The target was a UspA domain-containing protein from Nonomuraea, possibly a single domain of it. The binder, a nanobody, sat across a helix, a neighbouring strand and nearby loops.

Target sequence: MPLLVVGYDRHPAAQSALRTAAELADRLRARLLVLHVVDLEDYPIDPDAADWEAWAERAVSAERASAEALLAAHRLPWSFQVDHGEPGRRLLELAARHDALMIVIGVVRHEWGAHLLTGSVAKQLTRHTDRPVLLVPEQHPL

Starting nanobody: QVQLVESGGGLVQAEGSLRLSCLVSGDVFNYIFMGWYRQAPGKQREFVARITSTGRTNYADSVRGRFTISKDNSKKTLYLQMGSLQPEDTAVYYCRLLYDEAYWGQGTQVTVSS

In silico complex, binder last:
Amino acid sequence: MPLLVVGYDRHPAAQSALRTAAELADRLRARLLVLHVVDLEDYPIDPDAADWEAWAERAVSAERASAEALLAAHRLPWSFQVDHGEPGRRLLELAARHDALMIVIGVVRHEWGAHLLTGSVAKQLTRHTDRPVLLVPEQHPL
Amino acid sequence: QVQLVESGGGLVQAEGSLRLSCLVSGDVFNYIFMGWYRQAPGKQREFVARITSTGRTNYADSVRGRFTISKDNSKKTLYLQMGSLQPEDTAVYYCRLLYDEAYWGQGTQVTVSS
């Protein structure tokens, strides 16, 4: 069964990417692996364990819930994974581990309209990927 | 499916030592953190220690200097080395993992006799 790896967060561009990946996976009879990459250095600097852990759990839960809501209308197999570090590197590693058909990511419109390959994640993927990369522009709300 | 199984609890005398283990099963590659919590009879569950996937550790003030959290990624196991144990450390100890959601183990009993 083909696999699509989707880089995801709640940013509108990434939501557009997940919707597009889901529609494509339905047509391909593929499964999705939704990857959320966190930056542990962006978590609150307060060393108190309860505040840090509660914030981290809420953040991960919000990302998972958002992905689940977007995929609720689909009957395709999917899973959600979390990683930390550099998003492009983690996507490449995950896609290679699972021999994914392609990697899907969202891009903001100014990056799309001006230079498709100027985003740091998109640039890293296109320079180092051995598989197709689908760049999905944010759908601008009316 | 992710599961956490604690082991290593038991009865120990005051000032003694004990090592808890938590085995992680399932597809967990890069978690956000793992940790230990405890719940004494009639008390709320409380934080004991945390380790992030990058190795950063934090401890509750009540155990700092006596307990050491560590992990072995090759064995998918989290450890809590407990030293200088006191009767107030008596509790059920729970393993916790934050990955794609929060997971809890079933707990292991630690009893420190005076």

Numbering runs sequentially along each chain and follows no antibody scheme. The target helix offered aromatic W52 beside acidic E53 and E57, while the strand contributed F80 to D83, followed by H84. All structures and mutation effects were inferred by computation, and none was measured. Each mutant was compared with the parent sequence, meaning the best design up to that point.

## F33→S

When introduced into this binder, F33→S impaired predicted binding. In CDR1, F33 had rested against target W52 and E53, and the mutant could not be placed reliably. Serine was probably too small and polar to cover the tryptophan. F33 was kept.

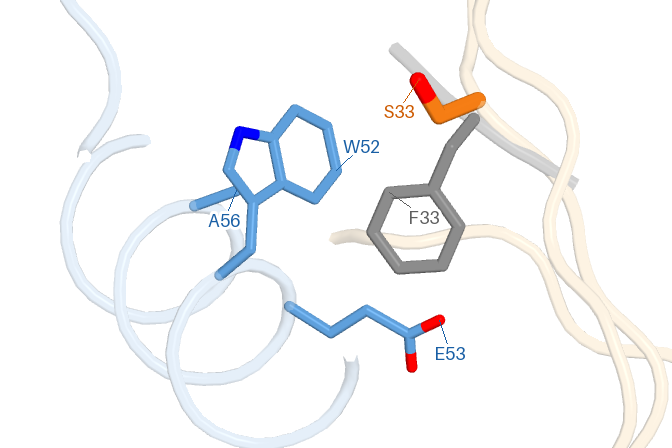
F33→S laid onto the parent's pose, with the old side chain gray, the new one orange and target W52, E53 and A56 blue. Dashes in these pictures mark polar contacts in a single prediction; the text follows the consensus of the predictions, so the two can differ.

## L98→Y

Basically, L98→Y pushed modelled binding downward. This CDR3 leucine had lain against A56 and E57 of the target helix. Tyrosine gave no trustworthy complex, perhaps because its ring was too bulky for that spot, and it was dropped.

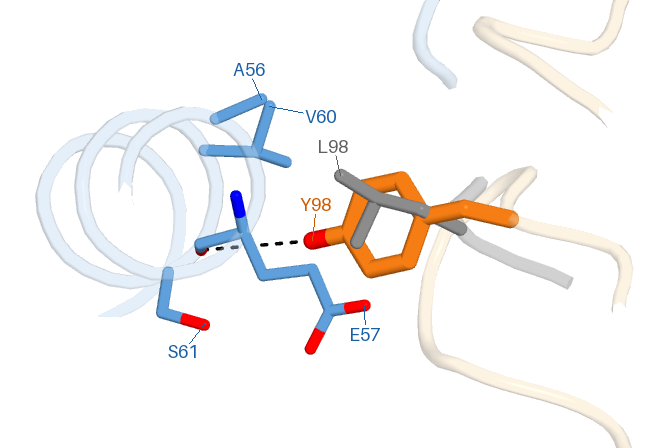
L98→Y beside target A56, E57, V60 and S61.

## R50→Y + A102→I

The mutant R50→Y + A102→I was predicted to bind more loosely than the parent sequence. R50, in CDR2, had formed a salt bridge with target E53, hydrogen-bonded to the A49 backbone and leaned on W52. A102, in CDR3, had touched target E57. No dependable arrangement emerged, and the pair was discarded. Losing the positive charge was a plausible cause, but the larger side chain at 102 may also have mattered.

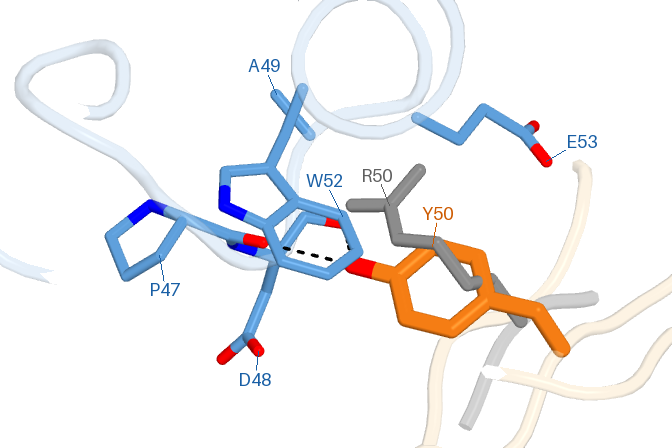
R50→Y near target P47, D48, A49, W52 and E53.

## N30→M

In this model, N30→M appeared to leave binding no better or worse. N30, in CDR1, had hydrogen-bonded to target D83 and touched H84. Methionine kept only packing against D83, while binder T54 settled against target H84, possibly offsetting the loss. The parent sequence stood.

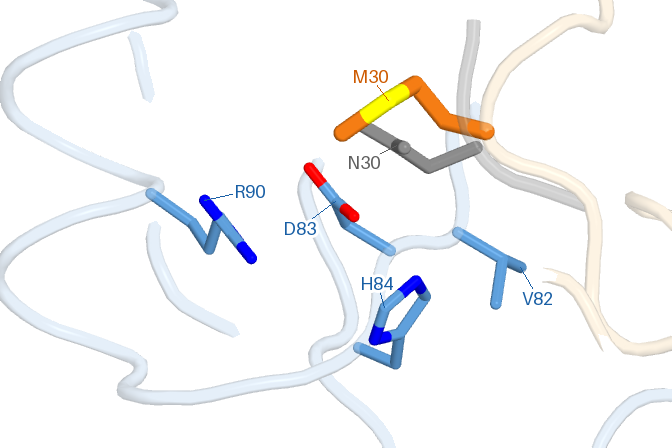
N30→M with target V82, D83, H84 and R90.

## L98→D

Had L98→D been adopted, the target would have been held more weakly, according to the prediction. Aspartate put a negative charge where leucine had met target A56 and E57. The complex became uncertain, plausibly through both repulsion from E57 and lost nonpolar contact.

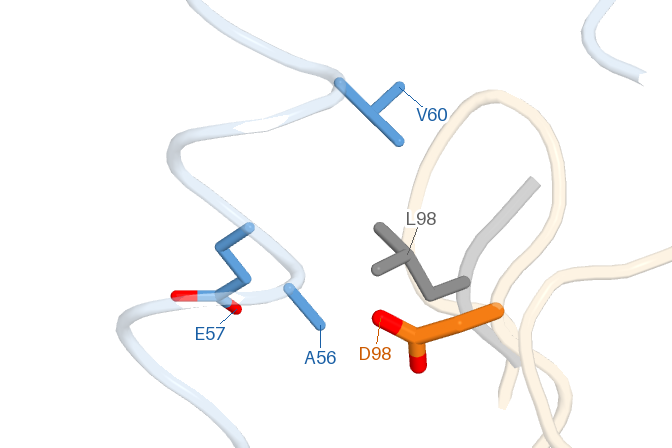
L98→D beside target A56, E57 and V60.

## T54→I

Introducing T54→I had no clear effect on predicted binding. This CDR2 threonine had only grazed target L40 and H84, whereas isoleucine packed against L40. The added hydrophobic contact brought no evident benefit, and T54 stayed.

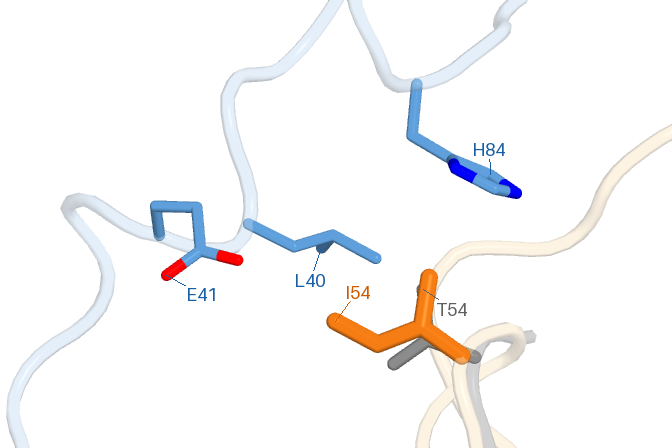
T54→I near target L40, E41 and H84.

## R50→K + S53→T

In short, R50→K + S53→T moved computed binding downward. Binder R50 had paired with target E53, and S53, also in CDR2, had hydrogen-bonded to target H84. Although the charge and the hydroxyl were both preserved, the mutant found no convincing position and was set aside. The contacts did not explain this, and neither mutation could be blamed alone.

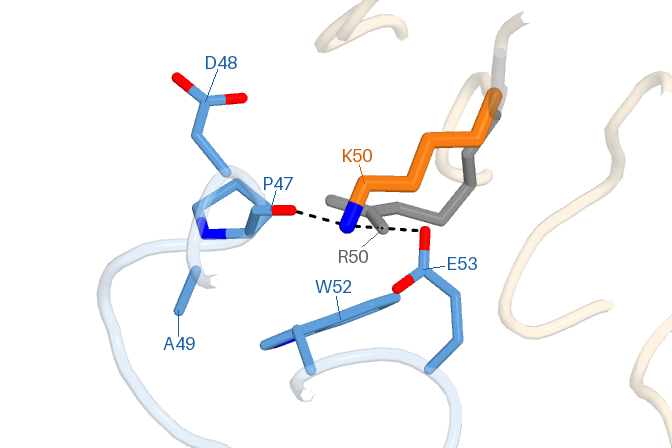
R50→K with target P47, D48, A49, W52 and E53.

## R50→F

R50→F gave a binder expected to be looser than the parent sequence. Phenylalanine could in principle pack against target W52, but could neither pair with E53 nor donate a hydrogen bond to the A49 backbone. Its placement was unresolved, suggesting that this position needed those polar interactions. The mutation was not kept.

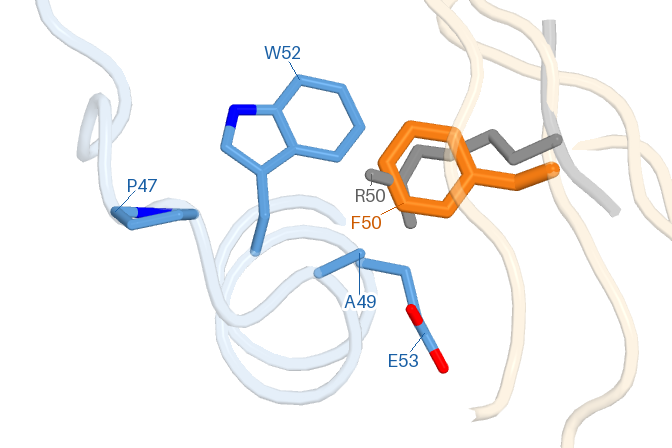
R50→F near target P47, A49, W52 and E53.

## L98→V + A102→G

As modelled, L98→V + A102→G seemed to leave the nanobody worse at binding. Both mutations trimmed CDR3 residues that had met the target helix, at A56 and E57 for the leucine and E57 for the alanine. No reliable complex resulted, and both were dropped. Shorter reach or a floppier loop could have been responsible, but the two mutations were not separated.

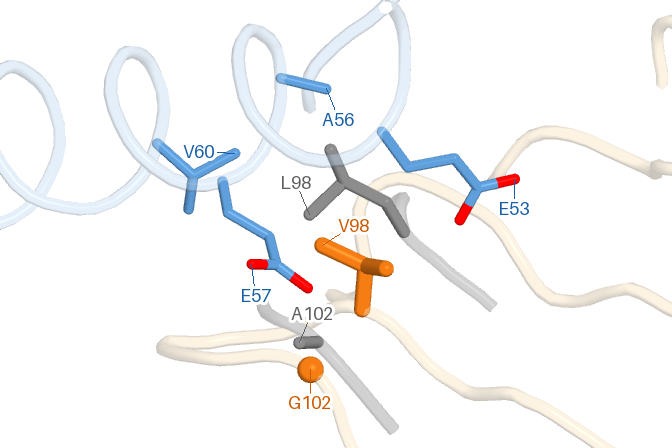
L98→V + A102→G beside target E53, A56, E57 and V60.

## I32→V

With I32→V, the target was predicted to be held about as tightly. I32, in CDR1, had nestled against target V38, L40, Y43 and V82. The shorter valine only brushed these residues, along with W52 and V60. This hydrophobic patch apparently tolerated a looser fit, though the parent sequence retained isoleucine.

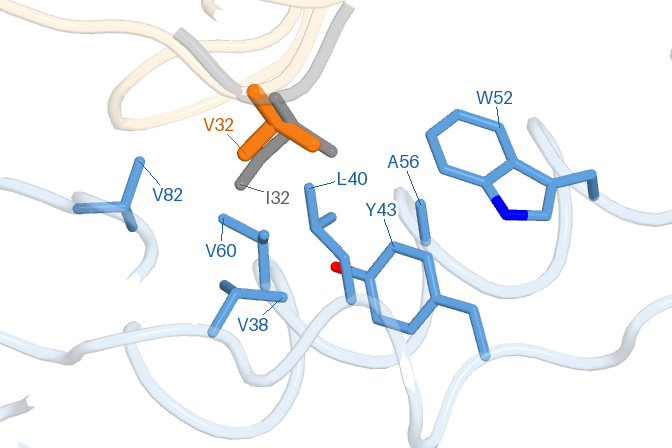
I32→V among target V38, L40, Y43, W52, A56, V60 and V82.

## Y99→D

When placed in this binder, Y99→D weakened predicted binding. The CDR3 tyrosine had covered Q81 and V82 on the target strand, and without it the binding geometry was uncertain. Aspartate probably lost that packing while adding negative charge near an already acidic surface. Y99 remained.

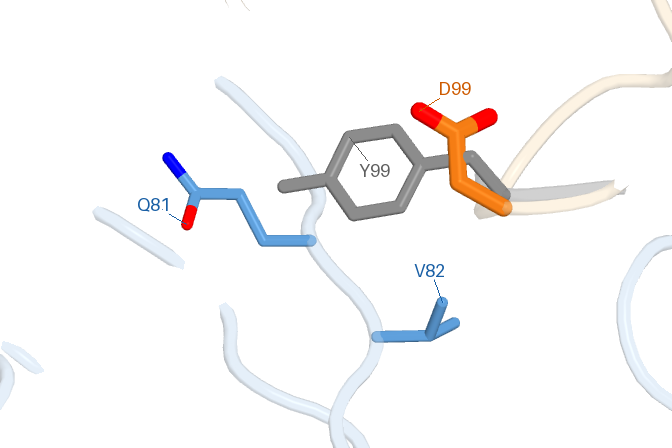
Y99→D beside target Q81 and V82.

## T52→I

Put simply, T52→I pushed modelled binding upward. In CDR2, binder T52 had scarcely reached target W52, whereas isoleucine packed against it. Covering the tryptophan with a nonpolar side chain presumably outweighed the loss of the hydrogen bond between binder S53 and target H84. This mutant became the parent sequence.

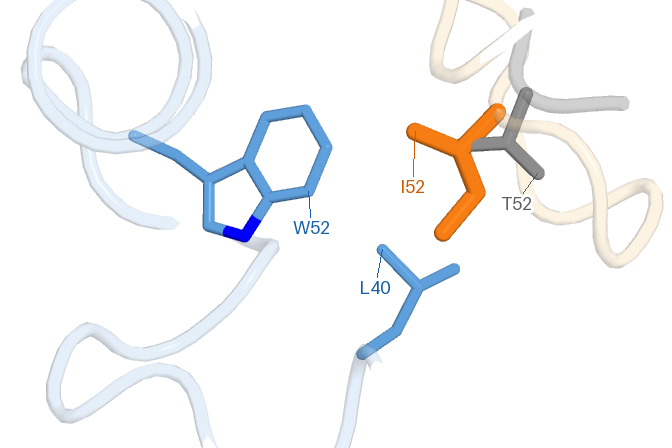
T52→I with target L40 and W52.

## N30→S

The N30→S mutant was predicted to bind more tightly than the parent sequence. Like asparagine, serine touched and hydrogen-bonded to target D83, and neighbouring binder F29 gained contact with target Q81. A smaller polar residue may have let CDR1 settle while keeping a bond that methionine could not make. S30 was carried forward with I52.

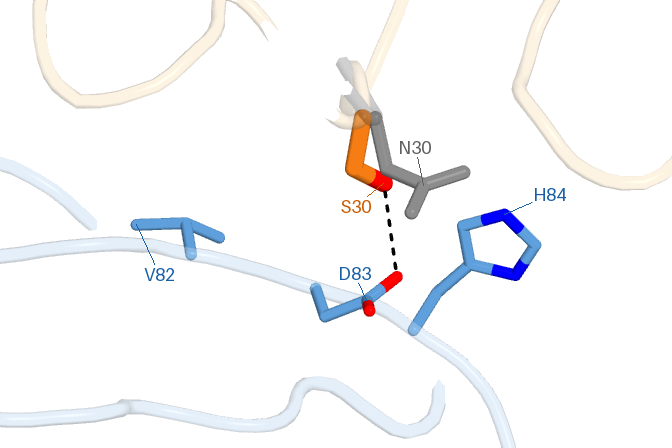
N30→S near target V82, D83 and H84.

## R50→K + S53→H

In this model, R50→K + S53→H appeared to leave the nanobody better at binding. In the parent, binder R50 by now hydrogen-bonded to the backbone of target P47. Lysine preserved that bond, the packing against target W52 and E53, and the E53 salt bridge. Histidine kept serine's contact with target H84 and also reached L40.

Elsewhere, binder I52 gained contact with target P47, and binder R56 formed a salt bridge with target D46. The hydrogen bond from binder S30 moved from target D83 to the V82 backbone, and the binder's framework residue Y37 let go of target E53. This comparison alone could not divide the credit, and both mutations entered the parent sequence.

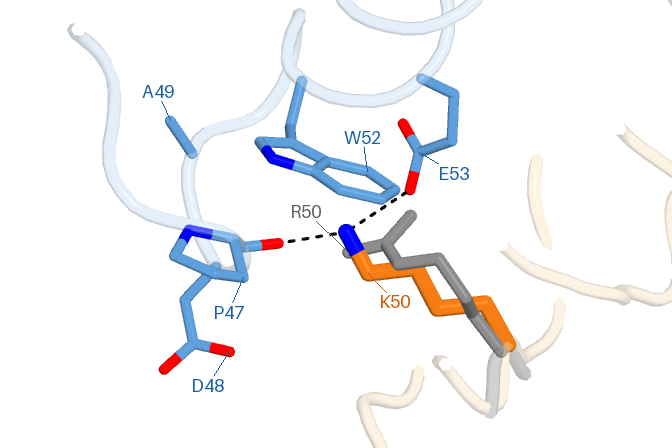
R50→K beside target P47, D48, A49, W52 and E53.

## K50→R

Had K50→R been adopted, the predicted hold on the target would have been weaker. Arginine kept the contacts with target W52 and E53, and binder Y37 regained E53. However, the bond to the target P47 backbone disappeared, binder I52 left P47, and binder R56 lost its salt bridges to target D46 and D48.

This reversal isolated position 50 and suggested that the more compact lysine helped CDR2 fit against the acidic target loop. Lysine had fared worse earlier alongside S53→T, so its advantage may have depended on the surrounding sequence. K50 was retained.

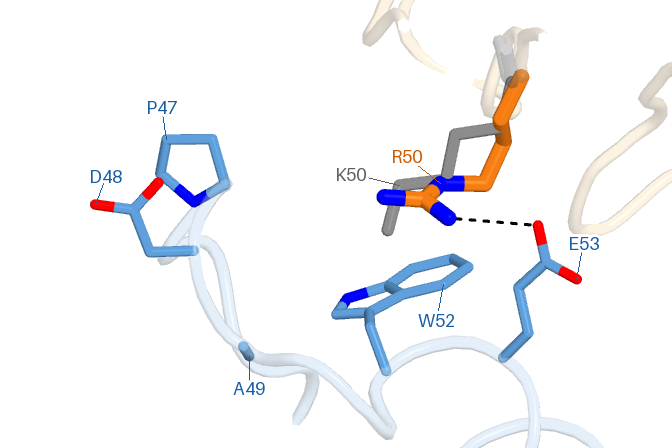
K50→R with target P47, D48, A49, W52 and E53.

## Final design

The best design carried N30→S + R50→K + T52→I + S53→H. Its predicted binding was far better than that of the starting nanobody, although confidence in the modelled interface was only moderate.

Final nanobody: QVQLVESGGGLVQAEGSLRLSCLVSGDVFSYIFMGWYRQAPGKQREFVAKIIHTGRTNYADSVRGRFTISKDNSKKTLYLQMGSLQPEDTAVYYCRLLYDEAYWGQGTQVTVSS

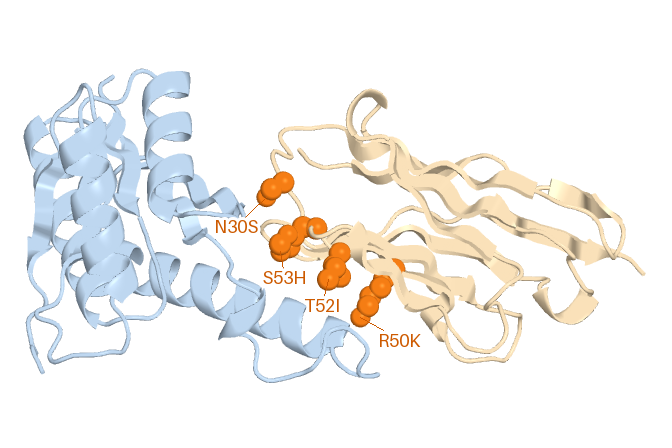
The whole final complex, with the target pale blue, the binder pale orange and side chains that differ from the start as orange spheres.

The predictions favored nonpolar cover for target W52, supplied by binder F33 and I52, with positive charges nearby. Binder K50 paired with target E53, R56 with target D46 and D48, and R96 with target E57. An oppositely oriented pair joined binder D100 to target R64. Of these charged binder positions, only 50 was varied.

They also favored leucine at binder position 98 against the helix, tyrosine at 99 against the strand and a small hydrogen-bonding residue at 30. Histidine at 53 spanned target L40 and H84, though its own contribution was not established. Positions 32 and 54 tolerated the aliphatic replacements tried. The changes to avoid, on these predictions, were small polar or acidic residues in place of the rings at 33 and 99, an uncharged aromatic at 50, and a bulky aromatic or an acid at 98.